# Antibody Fv against a RelE/ParE family toxin from Nitrospirota, variant by variant

The target is a type II toxin-antitoxin system RelE/ParE family toxin from Nitrospirota.

Target sequence: MERGDLAFHPKASEEYIEALGWYAQCGEHLGQGFEQEIDRSLRLIADSPERWPHHEPHHRRILVRRFPYVIVYFLQGAKVWIVAIAHGHRKPGYWRSRTVPI

Starting binder, VH (HC) then VL (LC), each numbered sequentially: VH: EVQLVESGGGLVQPGGSLRLSCVASGLTFSGNYMSWVRQAPGKGLEWVSAISPFTNITYYSDSVKGRFTISRDSSMNTLYLQMDSLRVEDTAVYFCARLPQGLFPRFLNRNAEDYYWGQGTLVTVSS VL: QSVVTQPPSVSAAPGQKVTISCSGGSFDFDSSFVSWYQQLPGTAPKLLIYDNNKRRSGIPDRFSGSKSGTSATLDITGLQTGDEADYYCGTWDSSSGVWVFGGGTKLTVL

Predicted starting complex, target first:
């Protein structure tokens, strides 16, 4: 599959911005590190969207290095929907109700 | 019309300071990185610094780290570069630019083709 | 240090094709997104190509980009004398937190 066209569910965007803000308050290097590791993970997803393991029949996930986060996404045609930037302490599958435009 | 306009360049002695400004018009800059890029006379492009659109997170090239400070005033749609402890090798045209760095901000911001450069402002560091 | 390499110069006659290469060696270039810039003499750089192969609006289709493995290329077909410029590739190295430009390629149309 060619590099995917990424899109973000609004709730995933909120999760990322909140987490980024929290790490940035903890320290400049932690904010930088979190931003860089999420960006790295997104680039890996965009480069090879079908490479990463299924978490559910249609959803896939990638572990974020250094931070207790998982990026949850699914494929819709050529589009790659990021549905969660999920902290490991959240309930498994809490993002399942998140729907995207067709 | 979209414009990035730099100002604040000039002649300064080594060890001196300058503050560059970049004012944006015709564009909302929310949701994307902003960068400073410089070009010494007759040389290639050198990235200097970038600021994240969301927090106080900043990035610097090793050549300026500890001497330069990037900042942004969102209410004035203005980007700044505070340059301290200037050296002769900092002599260059300094451009304000929106570069396609960071995947998340690009997909939040619907203006995906808004990657513009200013015309540059000259900084000369000389005795 | 993150380094991206370009040939210092290329040349061809009007109407011909040139290829300008851009290769990375010190970071995860395979997953990077490359952009290409044209700088005409005495002007600011102008974005031609972003995301490896996407043309900016208003750029003629005789400019095209591609990326394979550790190398990216800018192809310019139907060369015109107005294409004489310096060409730069650029990318973000997310592991180091720096943007990197190639050293630039001077295109001469003879």
């Amino acid at each position: 599959m060619e590099r995917g066209d990424l899109a973000f569910h609004p709730k995933a965007s909120e999760e990322y911005i909140e987490a980024l803000g929290w790490y940035a308050q903890c320290g400049e290097h932690l904010g930088q590190g979190f931003e860089q590791e999420i960006d790295r993970s997104l680039r890996l997803i965009a480069d090879s969207p079908e490479r990463w393991p299924h978490h559910e029949p249609h959803h896939r996930r990638i572990l974020v290095r250094r931070f207790p986060y998982v990026i949850v996404y699914f494929l819709q045609g050529a589009k790659v929907w990021i549905v969660a930037i999920a902290h490991g302490h959240r309930k498994p599958g809490y993002w399942r109700s998140r729907t995207v435009p067709i | 019309e979209v414009q990035l306009v730099e100002s604040g360049g000039g002649l300064v002695q080594p060890g001196g300071s300058l503050r560059l400004s970049c004012v944006a018009s015709g564009l909302t800059f929310s949701g994307n990185y902003m960068s400073w890029v410089r070009q010494a006379p007759g040389k290639g492009l050198e990235w200097v610094s970038a600021i994240s659109p969301f927090t106080n997170i900043t990035y610097y090239s090793d050549s300026v780290k500890g001497r330069f400070t990037i900042s942004r005033d969102s209410s004035m749609n203005t980007l700044y570069l505070q340059m301290d402890s200037l050296r002769v090798e900092d002599t260059a045209v300094y451009f304000c630019a929106r570069l396609p760095q960071g995947l998340f901000p690009r997909f939040l911001n619907r203006n995906a083709e808004d990657y513009y450069w200013g015309q540059g402002t000259l900084v000369t560091v000389s005795s | 240090q993150s380094v991206v390499t370009q040939p210092p110069s290329v040349s061809a006659a009007p109407g011909q094709k040139v290829t300008i290469s851009c290769s990375g060696g010190s970071f995860d270039f395979d997953s990077s997104f490359v952009s290409w810039y044209q700088q005409l003499p005495g002007t600011a750089p102008k974005l031609l190509i972003y995301d490896n192969n996407k043309r900016r609006s208003g750029i003629p289709d005789r400019f095209s980009g591609s990326k394979s493995g550790t190398s990216a290329t800018l192809d310019i077909t139907g060369l015109q004398t107005g294409d004489e410029a310096d060409y730069y590739c650029g990318t973000w190295d997310s592991s180091s937190g720096v943007w990197v430009f190639g050293g630039g390629t001077k295109l001469t149309v003879l």

All structures and effects below were computed from models and their interface scores; nothing was measured at the bench.

## 1. HC L103I

Leu103 sat in CDR-H3. Its backbone hydrogen-bonded to target Asp39, and its side chain packed against target Leu42 and Arg43.

Relative to the working design, here still the starting binder, L103I was predicted not to alter the association with the target. The starting binder stayed in place.

Ile103 kept the backbone bond and both packing contacts, and added packing on Asp39. HC Ser52 lost its hydrogen bond to target Glu35. Leucine and isoleucine are similar in size and greasiness, which probably explains the small effect.

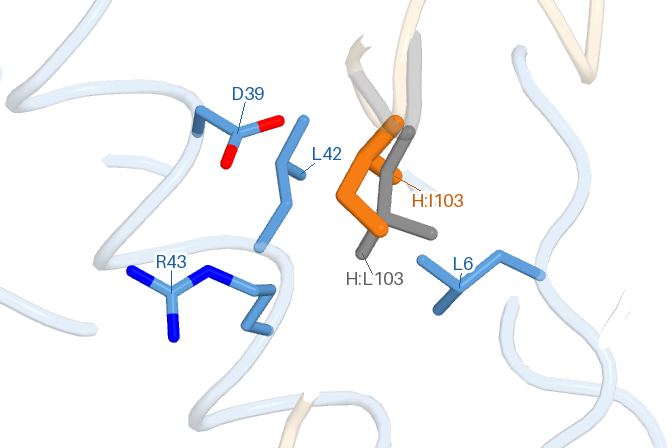
Close-up of HC L103I, with the old side chain in gray, the new one in orange and target residues Leu6, Asp39, Leu42 and Arg43 in blue. The close-ups each come from a single predicted structure, whose polar contacts are dashed; the description keeps to bonds found in a majority of the models.

## 2. HC L103Q, LC S32K, LC G97S

This variant put a polar side chain at HC 103, where Leu103 had packed on target Leu42 and Arg43. LC Ser32 (CDR-L1) and Gly97 (CDR-L3) had made only light contact, with target Arg43 and Gln36 respectively.

After these replacements, the binder was predicted to bind more loosely, so the working design was unchanged.

Gln103 kept its backbone bond to Asp39 but no longer packed on Leu42 or Arg43. Neither Lys32 nor Ser97 held a lasting contact. A polar side chain is probably a poor substitute for leucine beside Leu42, though three edits came together and the blame can't be divided.

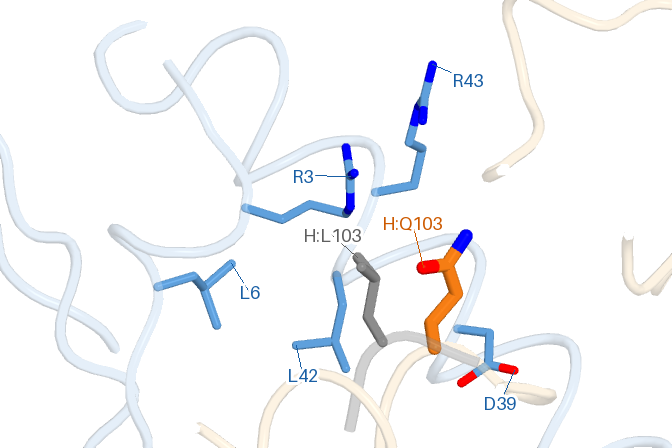
Close-up of HC L103Q, with target residues Arg3, Leu6, Asp39, Leu42 and Arg43.

## 3. HC I57A, HC F107L, LC S32P

HC Ile57 in CDR-H2 packed on target Leu20, Ala24, Gly31 and Gln32. HC Phe107 in CDR-H3 packed on target Leu6 and Phe8. LC Ser32 touched target Arg43 lightly.

Predicted binding to the target was reduced, tentatively, and none of the three was kept.

Ala57 reached only Gln32, Leu107 only Phe8, and Pro32 nothing steady. The whole pose also shifted, and HC Tyr33 stopped packing on Glu35. Alanine is much smaller than isoleucine and probably left greasy target surface uncovered, but the shift makes it hard to say which edit mattered most.

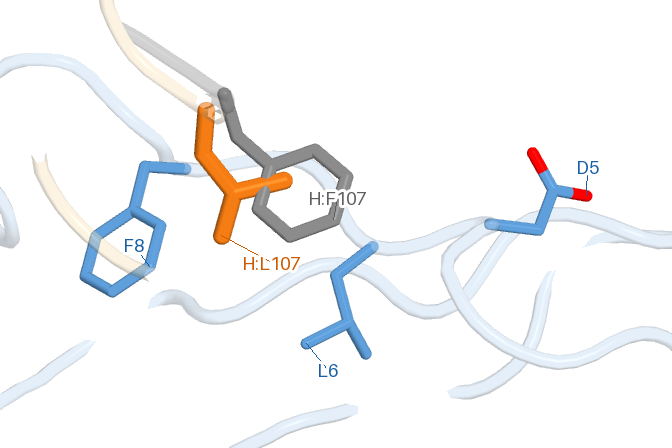
Close-up of HC F107L, with target residues Asp5, Leu6 and Phe8.

## 4. HC Y33N, HC L103V, LC S94D

HC Tyr33 in CDR-H1 both hydrogen-bonded to and packed on target Glu35. HC Leu103 made the contacts described above, and LC Ser94 in CDR-L3 lightly touched target Gln36, Asp39, Arg40 and Arg43.

A quick computed pass on this trio: it seems to hurt binding badly. The working design carried on without it.

The model could not place this binder with confidence, so there were no new contacts to read. Asparagine has no aromatic ring to pack on Glu35, which may have contributed, but the three edits can't be separated.

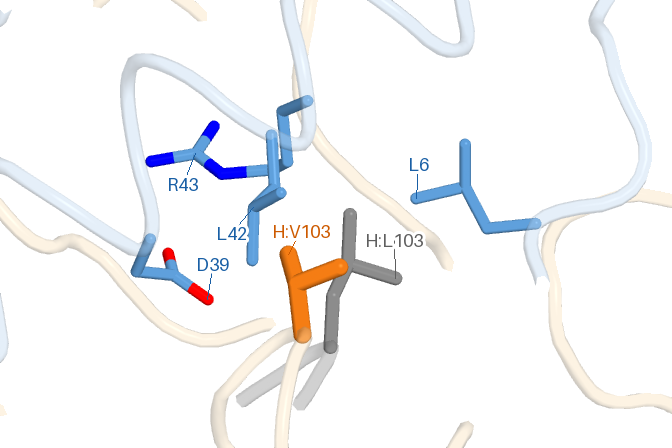
Close-up of HC L103V, with target residues Leu6, Asp39, Leu42 and Arg43.

## 5. HC I57E, LC S96K

Here HC Ile57, packed on target Leu20, Ala24, Gly31 and Gln32, became an acid. LC Ser96 in CDR-L3 had only brushed target Gln36.

The variant was predicted to bind the target much worse, and it was dropped.

Again the modelled placement was too uncertain to yield contacts. A charged side chain is a likely misfit against Leu20 and Ala24, although S96K was changed at the same time.

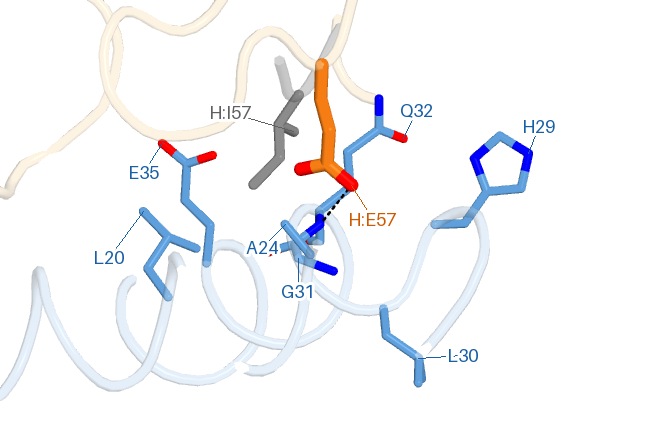
Close-up of HC I57E, with target residues Leu20, Ala24, His29, Leu30, Gly31, Gln32 and Glu35.

## 6. HC Y33R, LC S32N

HC Tyr33, with its hydrogen bond to and packing on target Glu35, became a basic residue. LC Ser32, lightly touching target Arg43, became asparagine.

Together they yielded a binder that, compared to the working design, was predicted to grip the target less firmly. Neither was carried forward.

Both new residues found partners: Arg33 formed a salt bridge with Glu35, and Asn32 a hydrogen bond with Arg43. Elsewhere, HC Tyr59 lost its packing on Gln36, and HC Phe104 its packing on Ser13 and Ile17. The new polar contacts probably didn't make up for the lost packing.

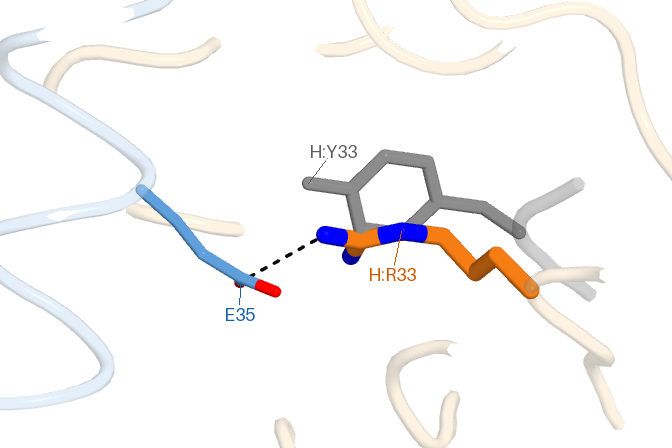
Close-up of HC Y33R, with target residue Glu35.

## 7. HC L103I, HC F107I

L103I returned, this time paired with a change at HC Phe107, which packed on target Leu6 and Phe8.

Relative to the working design, the pair was predicted to strengthen the association with the target. Both replacements were kept, so HC Ile103 and Ile107 belonged to the working design from here on.

Ile107 packed on Phe8, Ser13, Tyr16 and Leu42, and its backbone hydrogen-bonded to Ser13. Ile103 packed on Asp39 and Leu42. Since L103I alone had been predicted neutral, the gain probably came from F107I or from the two acting together.

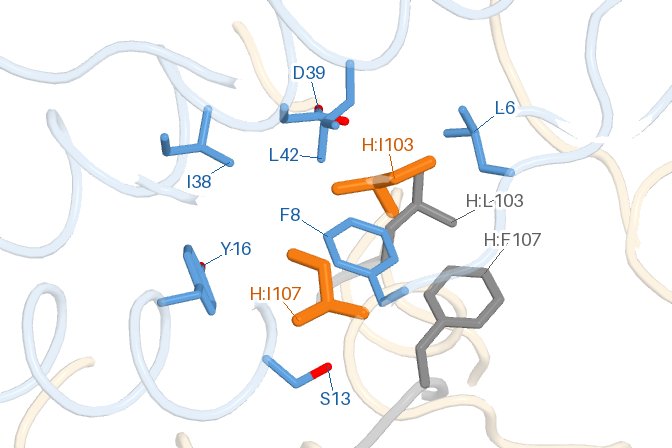
Close-up of HC F107I and L103I, the old binder laid onto the new pose, with target residues Leu6, Phe8, Ser13, Tyr16, Ile38, Asp39 and Leu42.

## 8. HC Y33F, HC N109H

Y33F removed only the hydroxyl from the tyrosine facing target Glu35. HC Asn109 in CDR-H3 used its side chain to hydrogen-bond to the backbone of target Phe8.

After both changes, the binder was expected to bind more loosely, and the working design stood.

Phe33 still packed on Glu35 but lost the hydrogen bond, and His109 held no steady contact. HC Ile107 also lost its contacts with Ser13. The lost hydrogen bonds are a plausible cause, though the share of each is unknown.

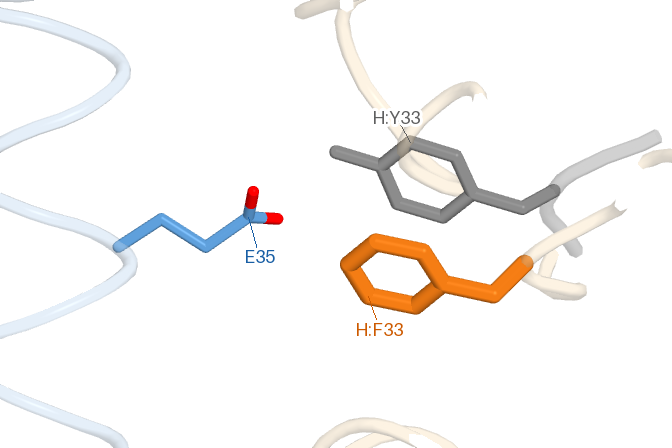
Close-up of HC Y33F, with target residue Glu35.

## 9. HC T55L, HC N56R, HC N109Y

In CDR-H2, HC Thr55 packed on target Leu20 and Ala24, and HC Asn56 on Ala24. HC Asn109 again held the backbone of target Phe8.

Predicted binding to the target was sharply reduced, tentatively. All three edits were left out.

No trustworthy pose came back, so the contacts don't explain the drop, and it can't be pinned on any one replacement.

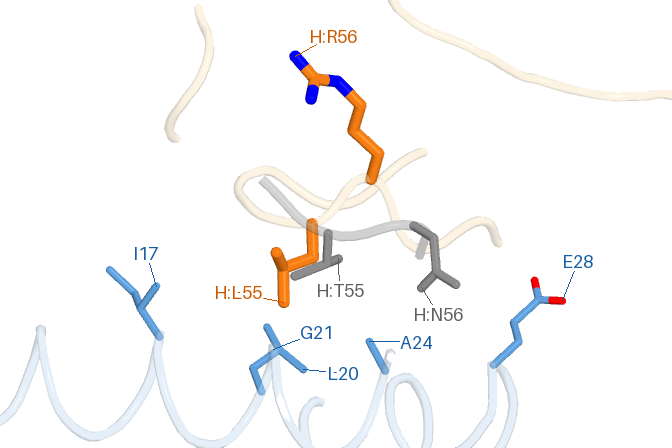
Close-up of HC T55L and N56R, with target residues Ile17, Leu20, Gly21, Ala24 and Glu28.

## 10. HC I107L

This variant tested HC 107 alone. Ile107 packed on target Phe8, Ser13, Tyr16 and Leu42, with a backbone hydrogen bond to Ser13.

A quick computed pass on I107L: it seems to hurt binding. Ile107 stayed.

Leu107 packed on Leu6 and Phe8 only, and LC Ser95 lost its backbone hydrogen bond to target Gln36. Leucine and isoleucine are about equally greasy, so the difference probably lay in shape and fit.

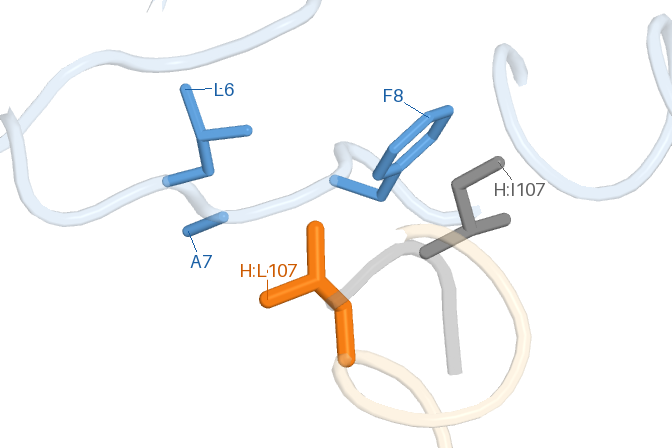
Close-up of HC I107L, the old binder laid onto the new pose, with target residues Leu6, Ala7 and Phe8.

## 11. HC N109W

HC Asn109, whose side chain hydrogen-bonded to the backbone of target Phe8, was replaced on its own by a large aromatic.

The variant was predicted to bind the target worse, and Asn109 was retained.

Trp109 made no steady contact, and the LC Ser95 bond to Gln36 was lost too. The bulkier side chain probably couldn't stand in for asparagine's hydrogen bond.

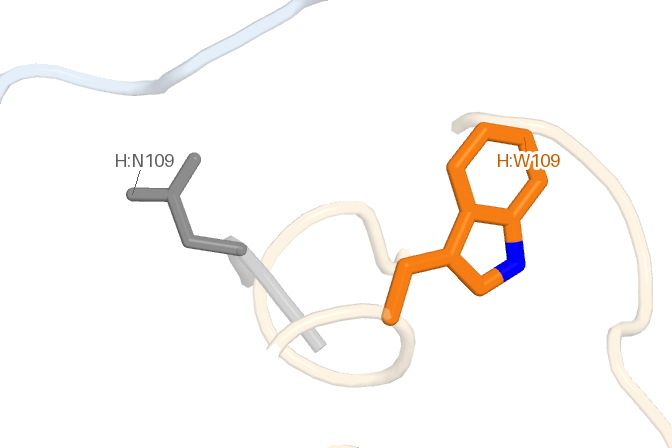
Close-up of HC N109W, the old binder laid onto the new pose, with no target residue close enough to be drawn.

## 12. HC N109E

The same asparagine, with the same bond to the backbone of Phe8, now became an acid.

N109E yielded a binder that, compared to the working design, was predicted to grip the target less firmly. It was not adopted.

Glu109 found no steady partner, and LC Ser95 again lost Gln36. Polarity alone evidently didn't preserve the bond in the model.

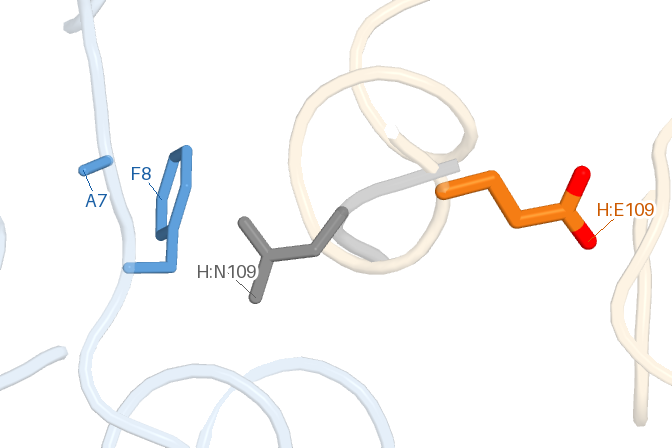
Close-up of HC N109E, with target residues Ala7 and Phe8.

## 13. HC T58Y, LC S31A

HC Thr58 in CDR-H2 made backbone hydrogen bonds to target Glu28 and Gln32, plus a side-chain one to Glu28. LC Ser31 in CDR-L1 made backbone bonds to target Arg3 and Arg43, and its side chain bonded to and packed on Arg43.

Relative to the working design, the pair was predicted to weaken the association with the target, and neither was kept.

Tyr58 kept the backbone bonds and packed on Glu28. Ala31 only packed on Arg43. Alanine's side chain can't hydrogen-bond, which may have cost something at Arg43, but T58Y could share the blame.

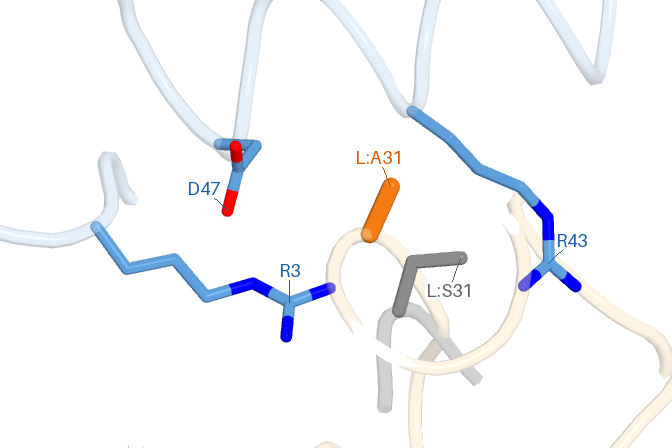
Close-up of LC S31A, with target residues Arg3, Arg43 and Asp47.

## 14. HC G102Q, LC S32E

HC Gly102 in CDR-H3 had no steady target contact. LC Ser32 made a backbone hydrogen bond to target Arg3.

After the two replacements, the binder was predicted to bind more loosely, so the working design held.

Gln102 packed on Glu35 and Asp39. Glu32 formed a salt bridge with Arg43 but sat near the like-charged Asp39. HC Ile107 lost its contacts with Ser13 and Tyr16, which probably offset the new ones.

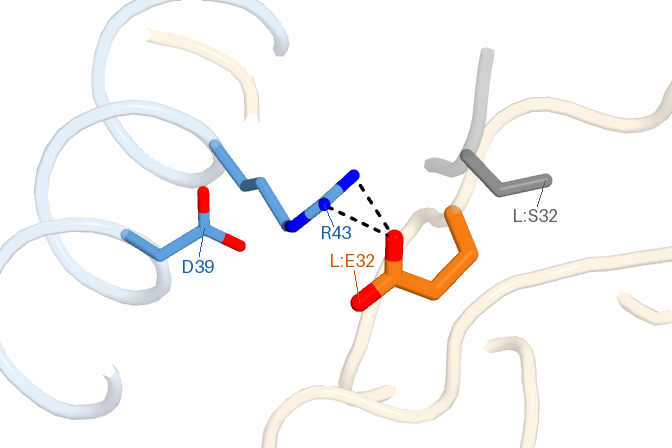
Close-up of LC S32E, with target residues Asp39 and Arg43.

## 15. HC T55Y

HC Thr55, packed on target Leu20 and Ala24, was replaced alone by tyrosine.

Predicted binding to the target improved, tentatively. Tyr55 joined the working design.

Its side chain hydrogen-bonded to the backbone of Ile17 and packed on Ile17, Leu20, Gly21 and Ala24. A larger aromatic probably covered more of this greasy patch.

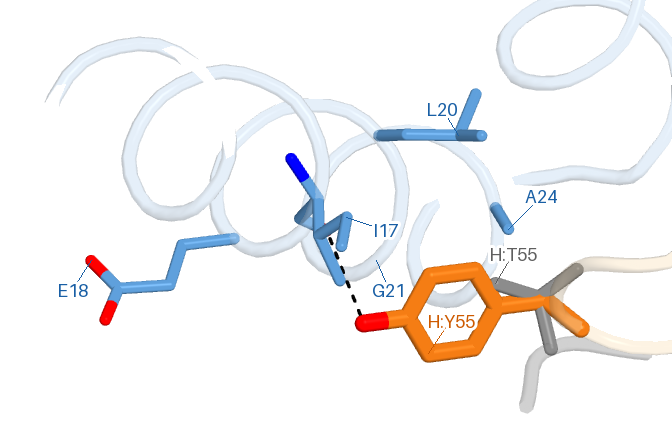
Close-up of HC T55Y, with target residues Ile17, Glu18, Leu20, Gly21 and Ala24.

## 16. LC S32E

S32E came back without G102Q. By now Ser32 touched target Arg3 and Arg43 only lightly.

A quick computed pass on S32E: it seems binding-neutral. Ser32 remained.

Glu32 again paired with Arg43, but LC Ser94 lost its hydrogen bonds to Gln36 and Asp39. The gain and the losses probably cancelled.

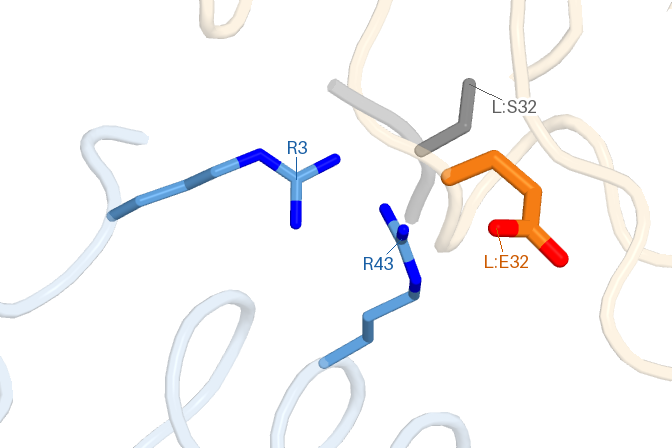
Close-up of LC S32E, with target residues Arg3 and Arg43.

## 17. LC S31I, LC F33Y, LC N52D

LC Ser31 made a backbone hydrogen bond to target Arg3 and packed on Arg43 and Asp47. LC Phe33, also in CDR-L1, packed on Arg3 and Arg43. LC Asn52 in CDR-L2 barely reached Arg3.

The variant was predicted to bind the target better, and all three replacements were kept.

Ile31 held its earlier contacts and added Leu44, Tyr33 packed as Phe33 had, and Asp52 formed a salt bridge with Arg3. Opposite charges make Asp52 a plausible contributor, but nothing isolated it from the other two.

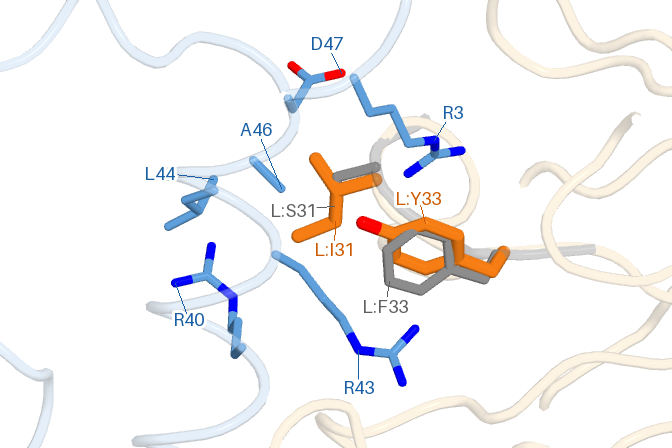
Close-up of LC S31I and F33Y, with target residues Arg3, Arg40, Arg43, Leu44, Ala46 and Asp47.

## The final design

The last variant was the overall best, predicted to bind far better than the start. It carried HC T55Y, L103I and F107I, and LC S31I, F33Y and N52D.

Final sequence, HC then LC: VH: EVQLVESGGGLVQPGGSLRLSCVASGLTFSGNYMSWVRQAPGKGLEWVSAISPFYNITYYSDSVKGRFTISRDSSMNTLYLQMDSLRVEDTAVYFCARLPQGIFPRILNRNAEDYYWGQGTLVTVSS VL: QSVVTQPPSVSAAPGQKVTISCSGGSFDFDISYVSWYQQLPGTAPKLLIYDDNKRRSGIPDRFSGSKSGTSATLDITGLQTGDEADYYCGTWDSSSGVWVFGGGTKLTVL

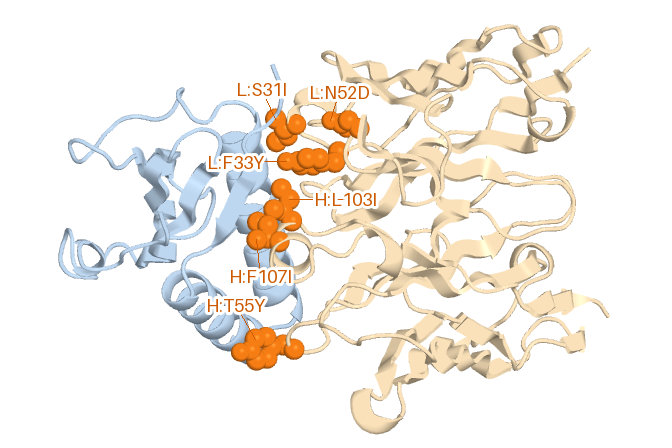
The whole final complex, target pale blue and binder pale orange, with the side chains that differ from the start as orange spheres.

## What this target wants from a binder

The predictions favor a greasy, well-filled CDR-H2 over target Ile17, Leu20 and Ala24. Tyrosine at HC 55 has the clearest support, having been tested alone. Isoleucine at HC 57 looks worth keeping, since alanine and glutamate both appeared in losing variants, though never by themselves.

At HC 33, the predictions favor tyrosine, which both packs on and hydrogen-bonds to target Glu35. Asparagine, arginine and phenylalanine all came out worse, always alongside another edit.

In CDR-H3, HC 103 accepts leucine or isoleucine, while glutamine and valine appeared only in losing combinations. At HC 107, isoleucine beat leucine in a direct computed comparison. In the final model it packed only on Leu6 and Phe8, so contacts explain that preference only in part. HC 109 is best left as asparagine: tryptophan and glutamate each lost its bond to the Phe8 backbone and were predicted worse when tested alone.

The light chain faces target Arg3 and Arg43, so acidic or packing side chains should suit it better than basic ones. Asp52 fits that picture, without separate proof. A new salt bridge is no guarantee, though: Glu32 gained one and was predicted neutral alone. The thing to avoid is trading established packing or hydrogen bonds for a single new charge pair.